Fitting a minibinder to triphosphoribosyl-dephospho-CoA synthase

A surface that mixes exposed hydrophobic side chains, charged groups and open loop backbone asks a binder to cover the greasy parts while finding partners for the polar ones. This site on triphosphoribosyl-dephospho-CoA synthase from Nitrosomonadales posed that problem to a helical minibinder of 67 residues. All structures and binding effects described here were predicted by computation, and none was measured in an experiment.

The target sequence, which may be one domain of the enzyme: MRISVQQAYLNACLAELEALKPGNVHIFADGHGMQVQDFILSAEVSAPALCDDQAFGVRSLGQRILDALQATYDKVGCNTNLGIVLLAGPIVQALKEYPQLDLKNGLQQVLQQTTMADASCVYEGIRLVSPAGMGQREEHDISQVPQIDLLEAMRLASAHDTVARQYVDGYETIFSQALPLYRELMARWERPAWALTAVYLYWLSTFPDSHIARKYGAETATSVKQESQAQYKALLAMENPKHAMPALLAWDQALKQQKLNPGTSADLTVITAMCASLTP

The starting binder: MDDFEALILDLAKEYGIAPDEAEKLLKFAMKEYKKFRAKFDSSDIDPEEFDKRLFRIAERMIEYVRD

Co-folded model of the target and the binder:
């Protein structure tokens, strides 16, 4: 490994912000009341909180995640990176606890050894970044969290949450689909930012975006997925992806006008980029 | 600032970007630079790291439009 996991995390967060992602925050357009600068600051404060065991001590997976979410909230005051931290935490833990295993196998070990204390920490972090109006949700969460480990909590959520699905499947879609796609497009186009735009469209085309589904329902999320499939197919057919730019920017504006933010697909794009820099 | 503008224009010329497209790209990049500068002034970011990030933003913007 040529760079530290902290640098890999930071680089992935910044690379994703620099990629054109219709409906999401990126350098070509702000959206949804947030600015690129808020995400940059979040990446900078969460990176040491997630990764720096000298400063924070050796920690359980749950505590690592909670520390990163706390650092972000203390600095930015809003949820910018919950899905990113939830997915990056096991990667960091795997590299620290299982440095002799390849990343995929180390992740499998970390995820299968999660505890009820990990679940408690993660739910505390979710409550921290999910402000007021959660009374009904708290009733549902109480019945699920204190009596099960983190992997089981994610399994219960995985039918409706693509982040939770990664925990259950051991990041299989990332390693077997998204990462190979990224590497092929890097070789084909030699344009890292366009390759990440394509990875974002892959995620949005493959799974209904969980953030959209929670806010607007499954039918809306499926409609956006179908729109993404057309854009993704057109982009992949292009020898020079620059020719997709007008259509993607128009679609970006249309999604933002409808307040449709594919935040889960963006988070998975960060993690795909992070895995790419941490694996051969 | 003058170094960043020169970099954008040099990269645009190297990649065959038309002057009017280069001007639009520079205008957009300068807008993002000002936003990033405001956050930099409120943080402890190393000045050399700040310059590296601006260079990278310019490279990404050119990457999207180059032939």
């Amino acid at each position: 490994m040529r760079i530290s996991v902290q640098q890999a995390y930071l680089n992935a967060c910044l690379a994703e912000l620099e990629a054109l992602k219709p409906g999401n925050v990126h350098i070509f357009a702000d959206g949804h009341g947030m600015q690129v600068q808020d995400f940059i600051l979040s990446a900078e404060v969460s990176a040491p909180a997630l990764c720096d065991d000298q400063a924070f001590g050796v920690r359980s997976l749950g505590q690592r995640i909670l520390d990163a979410l706390q650092a972000t909230y203390d600095k930015v005051g809003c949820n910018t990176n919950l899905g990113i931290v939830l997915l990056a935490g096991p990667i960091v833990q795997a590299l620290k606890e299982y440095p002799q295993l390849d990343l995929k196998n180390g992740l499998q070990q970390v995820l299968q050894q999660t505890t009820m204390a990990d679940a408690s920490c993660v739910y505390e972090g979710i409550r921290l970044v999910s402000p007021a109006g959660m009374g009904q949700r708290e009733e549902h969460d109480i019945s699920q969290v204190p009596q099960i480990d983190l992997l089981e909590a994610m399994r219960l959520a995985s039918a409706h949450d693509t982040v939770a699905r990664q925990y259950v499947d051991g990041y299989e879609t990332i390693f077997s689909q998204a990462l190979p796609l990224y590497r092929e497009l890097m070789a084909r186009w030699e344009r890292p930012a366009w390759a990440l735009t394509a990875v974002y469209l892959y995620w949005l085309s493959t799974f209904p975006d969980s953030h959209i589904a929670r806010k607007y329902g499954a039918e809306t999320a499926t409609s956006v997925k179908q729109e993404s499939q057309a854009q993704y197919k057109a982009l992949l057919a292009m020898e020079n992806p620059k020719h997709a730019m007008p259509a993607l920017l128009a679609w970006d504006q249309a999604l933002k006008q409808q307040k449709l933010n594919p935040g889960t697909s963006a988070d998975l794009t960060v993690i795909t980029a992070m895995c790419a820099s941490l694996t051969p | 600032m003058d170094d960043f503008e020169a970099l954008i224009l040099d990269l645009a010329k190297e990649y065959g970007i038309a002057p009017d497209e280069a001007e639009k790209l520079l205008k957009f990049a300068m807008k993002e630079y000002k936003k990033f500068r405001a956050k930099f002034d409120s943080s402890d970011i190393d000045p050399e790291e700040f310059d590296k990030r601006l260079f990278r933003i310019a490279e990404r913007m050119i990457e999207y439009v180059r032939d």

At the start, helix 2 of the binder lay against the target loop carrying I27, F28 and D30, and against the helix carrying Q37 and I40. Binder helix 3 ran past target E44 and E18, and its end and the short tail beyond it met the target around residues 190 to 197 and 240 to 245. Each design was made from the working design, meaning the best one found so far, and was compared with it.

1. E32R reversed the charge of a glutamate on binder helix 2 that had sat close to target D30, another acid. The result was a better predicted binder, and it became the working design. The arginine formed a salt bridge with D30, rested against target I27 and hydrogen bonded to its backbone. Some contacts elsewhere lapsed: binder F28 with target I27, binder F36 with target I40, and binder E63 with the backbone of target W194. Turning a repulsion into an attraction probably outweighed those losses.

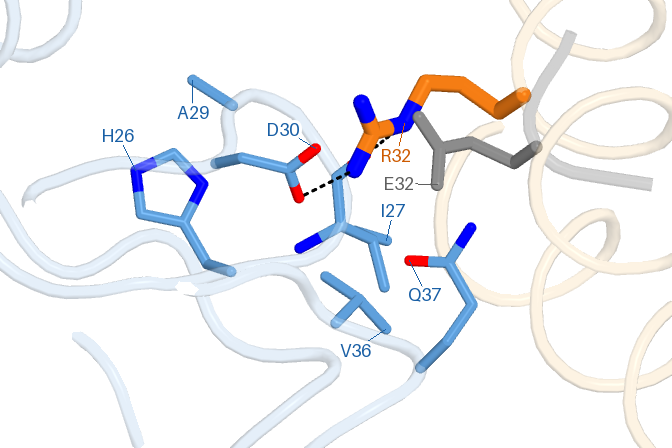
E32R beside target H26, I27, A29 and D30, with the old side chain in gray, the new one in orange and target residues in blue. Each close-up shows one of several predicted models, with close polar atoms joined by dashes; the text follows the consensus of the predictions, so the two can differ.

2. R56T+E63V changed two residues on binder helix 3. R56 had formed a salt bridge with target E18, while E63 had lain against target R191 and A193 and hydrogen bonded to the A193 backbone. This design was a far poorer predicted binder and was set aside. It could not be placed reliably on the target, so its contacts were unknown. Both edits removed polar interactions and introduced beta-branched residues, which helices tend to disfavor, so either or both could have been responsible.

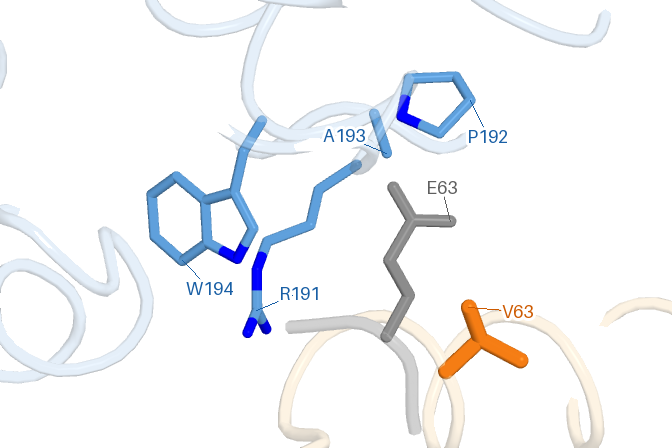
The E63V edit with target R191, P192, A193 and W194.

3. F40L+Y64R paired an edit at binder F40, which had no lasting contact with the target, with one near the end of helix 3. There, Y64 had nestled among target A19, L20, F28, A193, W194 and M245, with hydrogen bonds to target T197 and nearby backbone. The pair gave a much poorer predicted binder and was dropped. No dependable binding mode emerged. Putting a charge into the tyrosine's largely nonpolar pocket seemed the likelier cause, although F40L might also have disturbed the binder's own fold.

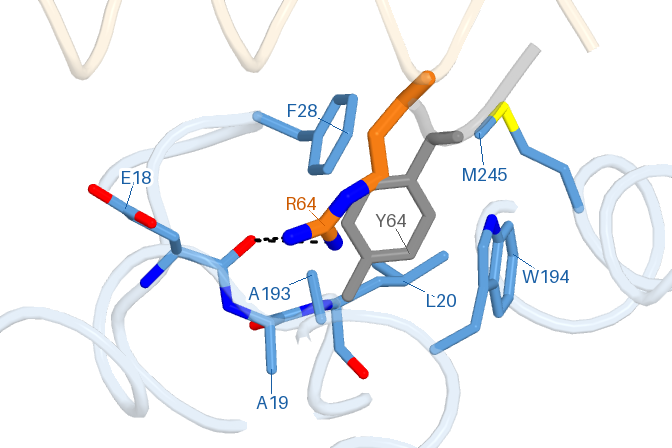
The Y64R edit among target A19, L20, F28, A193, W194 and M245.

4. R56L put a leucine in place of the binder arginine that had lain along target E18 and paired with its charge. The design was a poorer predicted binder, so R56 stayed. The leucine only grazed E18, although binder F36 regained its contact with target I40. Because leucine suits a helix well, the missing salt bridge and shorter reach were a more plausible explanation than damage to the helix.

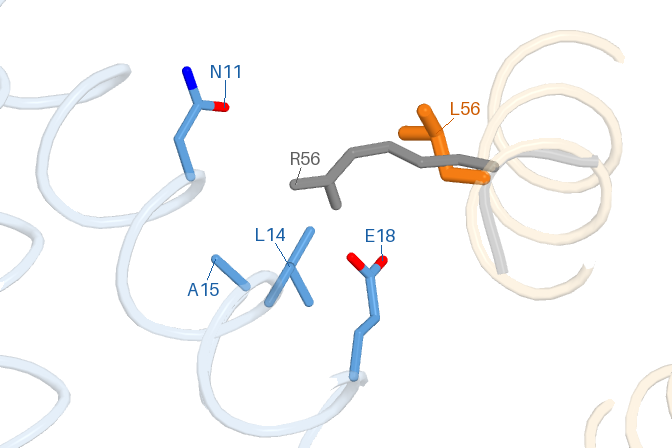
R56L with target N11, L14, A15 and E18.

5. R56M+Y64W replaced the binder's R56, the partner of target E18, with methionine, and enlarged the aromatic ring that had sat between target L20, F28 and W194. A far poorer predicted binder resulted, and neither edit was kept. Its position on the target was too uncertain to interpret. Methionine could not supply the salt bridge, and tryptophan was bulkier than tyrosine and lacked its hydroxyl. Poor fit in the pocket was therefore plausible, but the two effects could not be separated.

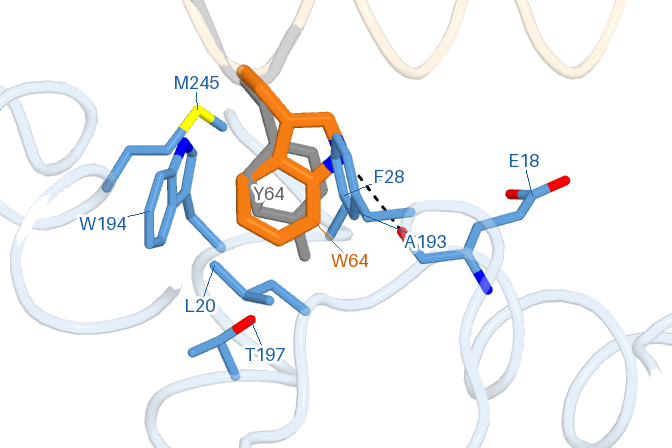
The Y64W edit with target L20, F28, A193, W194, T197 and M245.

6. M61A trimmed a methionine on binder helix 3 that had rested against target F28. This made a poorer predicted binder, and the working design kept its methionine. The alanine made only glancing contact with target I27 and F28. A methyl group was probably too short to cover this hydrophobic part of the loop.

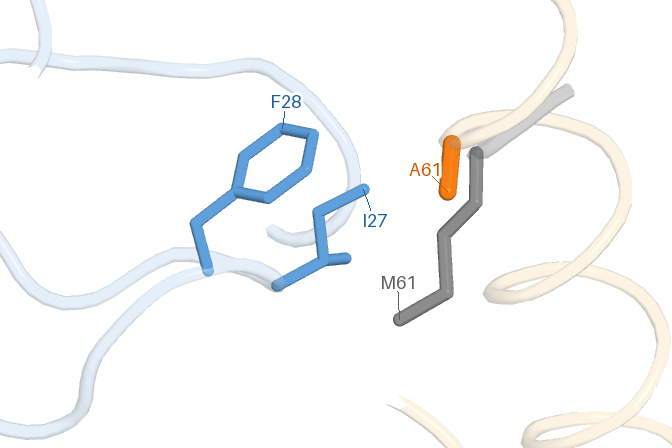
M61A next to target I27 and F28.

7. M61N exchanged the same binder methionine, with its contact to target F28, for a polar amide. The design was a far poorer predicted binder and was discarded. No trustworthy arrangement of the complex was obtained. Asparagine is shorter than methionine, costly to bury without hydrogen bond partners and less suited to a helix, which may explain why the loss was larger than with alanine.

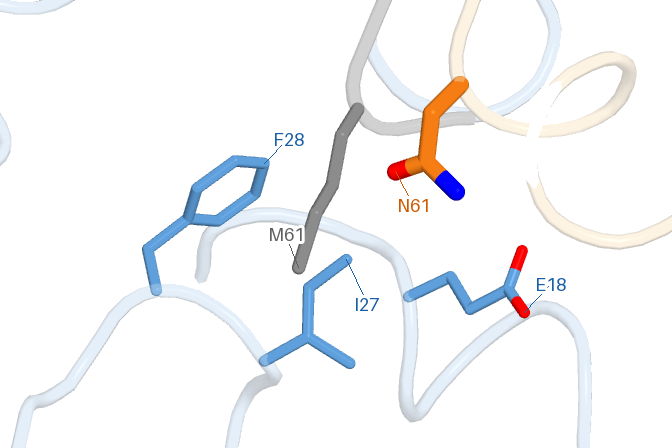
M61N with target E18, I27 and F28.

8. R32A removed the binder arginine that had paired with target D30 and engaged both the side chain and the backbone of target I27. Compared with the working design, this was a poorer predicted binder, and R32 was retained. The alanine held no persistent contact with the target, while binder F36 again touched target I40. Since alanine also avoided the original repulsion from D30, the result suggested that the arginine's own interactions added something beyond the removal of an acid.

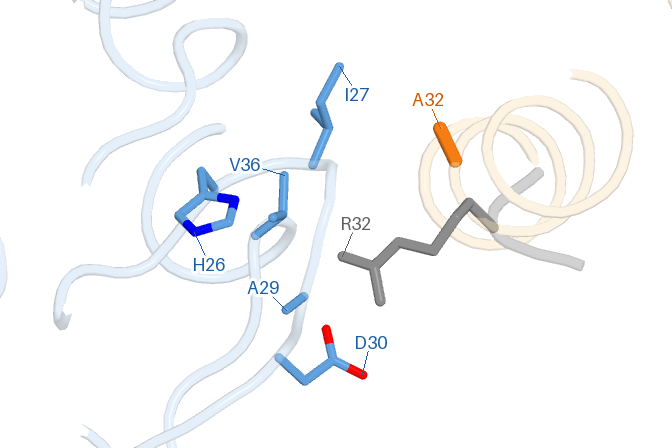
R32A beside target H26, I27, A29 and D30.

9. R60Q neutralized the other binder arginine that had leaned on target E18 and formed a salt bridge with it. The edit yielded a poorer predicted binder and was not carried forward. Glutamine still lay against E18 and made a hydrogen bond to it. With contact preserved, the likely loss was the positive charge, for which a neutral hydrogen bond seemed an incomplete substitute.

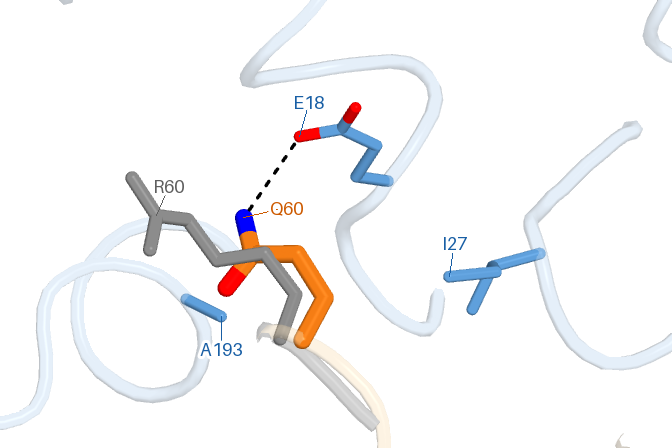
R60Q with target E18, I27 and A193.

10. F28V shrank the binder's F28, on helix 2, which had touched the target's own F28. The design was about as good a predicted binder as the working design, which stayed unchanged. Valine still reached the target ring, and binder V65 picked up a contact with target M245. This position apparently did not need an aromatic side chain to make its nonpolar contact.

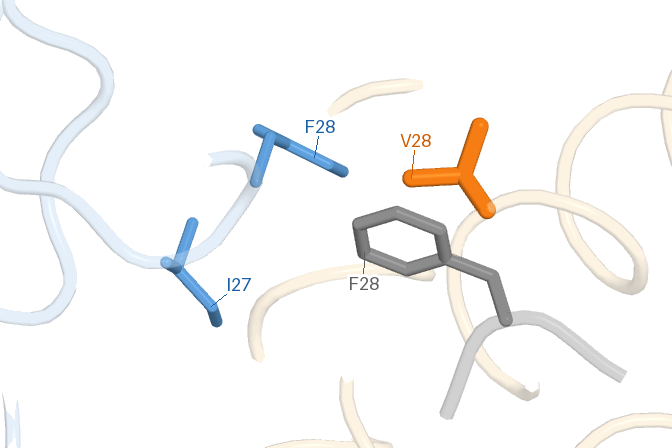
The binder edit F28V facing target I27 and F28.

11. K39N swapped a lysine on binder helix 2, which in the working design had rested against target Q37, for a shorter, neutral residue. This was a far better predicted binder and became the new working design. The asparagine kept the contact with Q37. Elsewhere, binder F36 came against target I27 and binder E63 recovered its hydrogen bond to the backbone of target W194, while binder D67 lost a backbone hydrogen bond to target N240. The local contacts did not explain so large a gain, though a subtle reseating of the binder may have contributed.

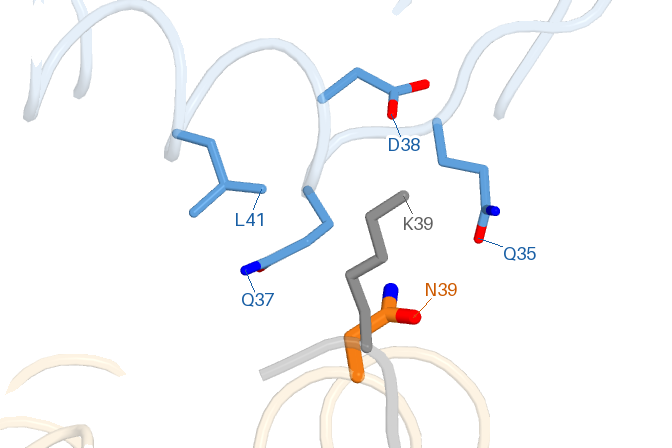
K39N with target Q35, Q37, D38 and L41.

12. R32M+E63M placed methionines at two charged binder positions. R32 had by now been pairing with target D30, lying against target F28 and A29, and hydrogen bonding to the backbone of target H26 and I27. E63 had lain along target R191, P192 and A193, bonding to the backbone of A193 and W194. Together the edits produced a much poorer predicted binder, and both were dropped. The complex could not be modelled with confidence. Methionine offered length without the polar ends that had held these loops, a likely cause, though each edit's share was unknown.

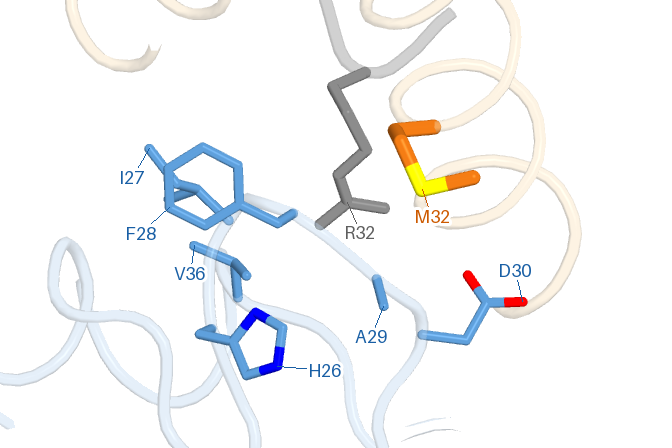
The R32M edit with target H26, I27, F28, A29 and D30.

13. F28M+I57F altered two hydrophobic binder residues: F28 had touched target F28, and I57, on helix 3, had touched target I27. The combination was a better predicted binder and was adopted as the working design. M28 preserved the contact with the target ring, while F57 spread across target L14, E18, I27 and V36. Binder R32 and M61 also gained contact with I27. Fuller packing by the larger residue at 57 was a reasonable explanation, but neither edit was tried alone, so the credit belonged to the pair.

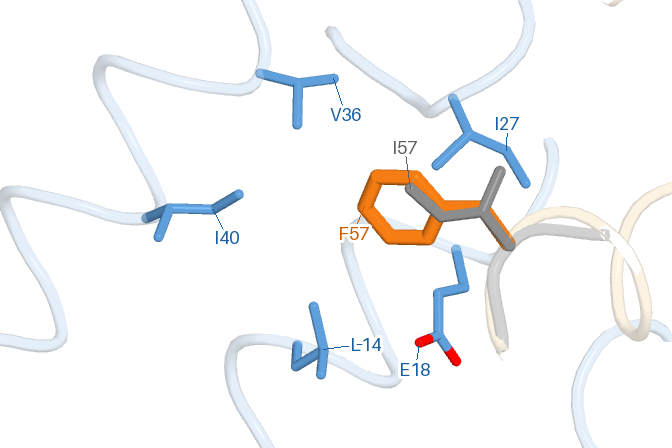
The I57F edit among target L14, E18, I27, V36 and I40.

14. Y33F removed the hydroxyl from a tyrosine on binder helix 2 that had made no consistent contact with the target. The outcome was a far poorer predicted binder, so the tyrosine stayed. The phenylalanine now touched target V36 and I40, binder F36 met target Q37, and binder R32 gained a hydrogen bond to the backbone of target A29. However, the salt bridges from binder E21 to target K242 and from binder K35 to target D30 disappeared, binder M28 left target F28, and binder E49 came near the like charge of target E44. These scattered changes suggested that the binder had shifted, giving up more than the new contacts supplied.

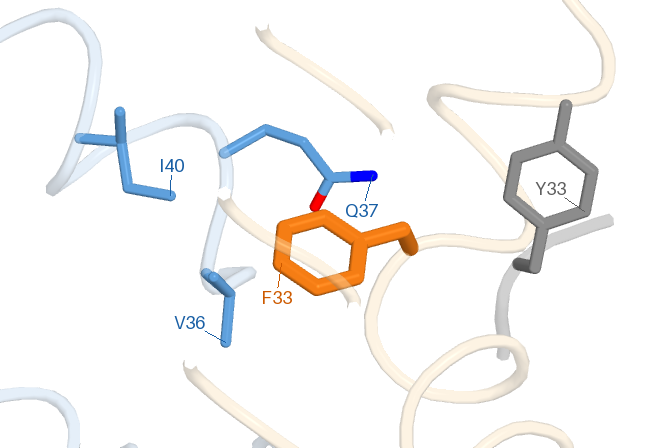
Y33F with target V36, Q37 and I40, shown with the old binder laid onto the new pose.

The best design overall was design 13, which carried F28M+E32R+K39N+I57F. It was a far better predicted binder than the starting sequence, and its interface was modelled with confidence.

The final binder: MDDFEALILDLAKEYGIAPDEAEKLLKMAMKRYKKFRANFDSSDIDPEEFDKRLFRFAERMIEYVRD

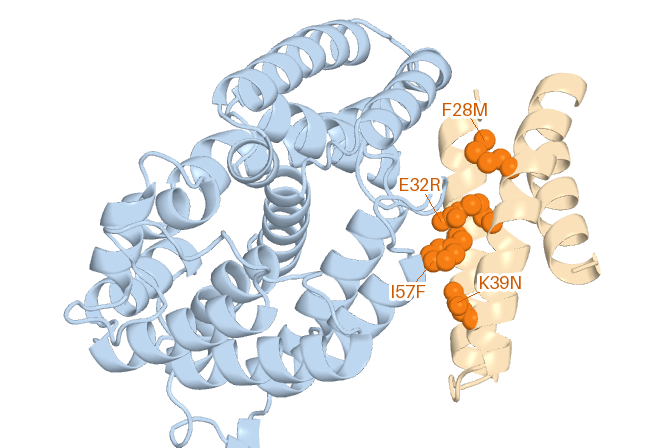
The whole final complex, with the target in pale blue, the binder in pale orange and the side chains that differ from the start as orange spheres.

Taken together, the predictions favored positive charge opposite the target's acids. Target E18 was best served by arginines at both binder positions 56 and 60, and target D30 by an arginine at 32 that also reached the loop backbone. Neutral replacements at each of these positions lowered predicted binding. Binder K35, R53 and E21 formed further salt bridges with target D30, E44 and K242, respectively, but were never edited.

Around target I27 and F28, the predictions favored hydrophobic cover: methionine at binder position 61 over a small or polar residue, and phenylalanine at 57 together with methionine at 28, a position that also tolerated valine. They preferred asparagine to lysine at binder position 39, near target Q37, for unclear reasons. Binder Y64 filled the pocket by target L20 and W194, and binder E63 held the neighboring backbone. Every design replacing either was a far poorer predicted binder, although each carried a second edit. The predictions therefore favored keeping both, along with the tyrosine at binder position 33, where gaining hydrophobic contact came with the loss of salt bridges elsewhere.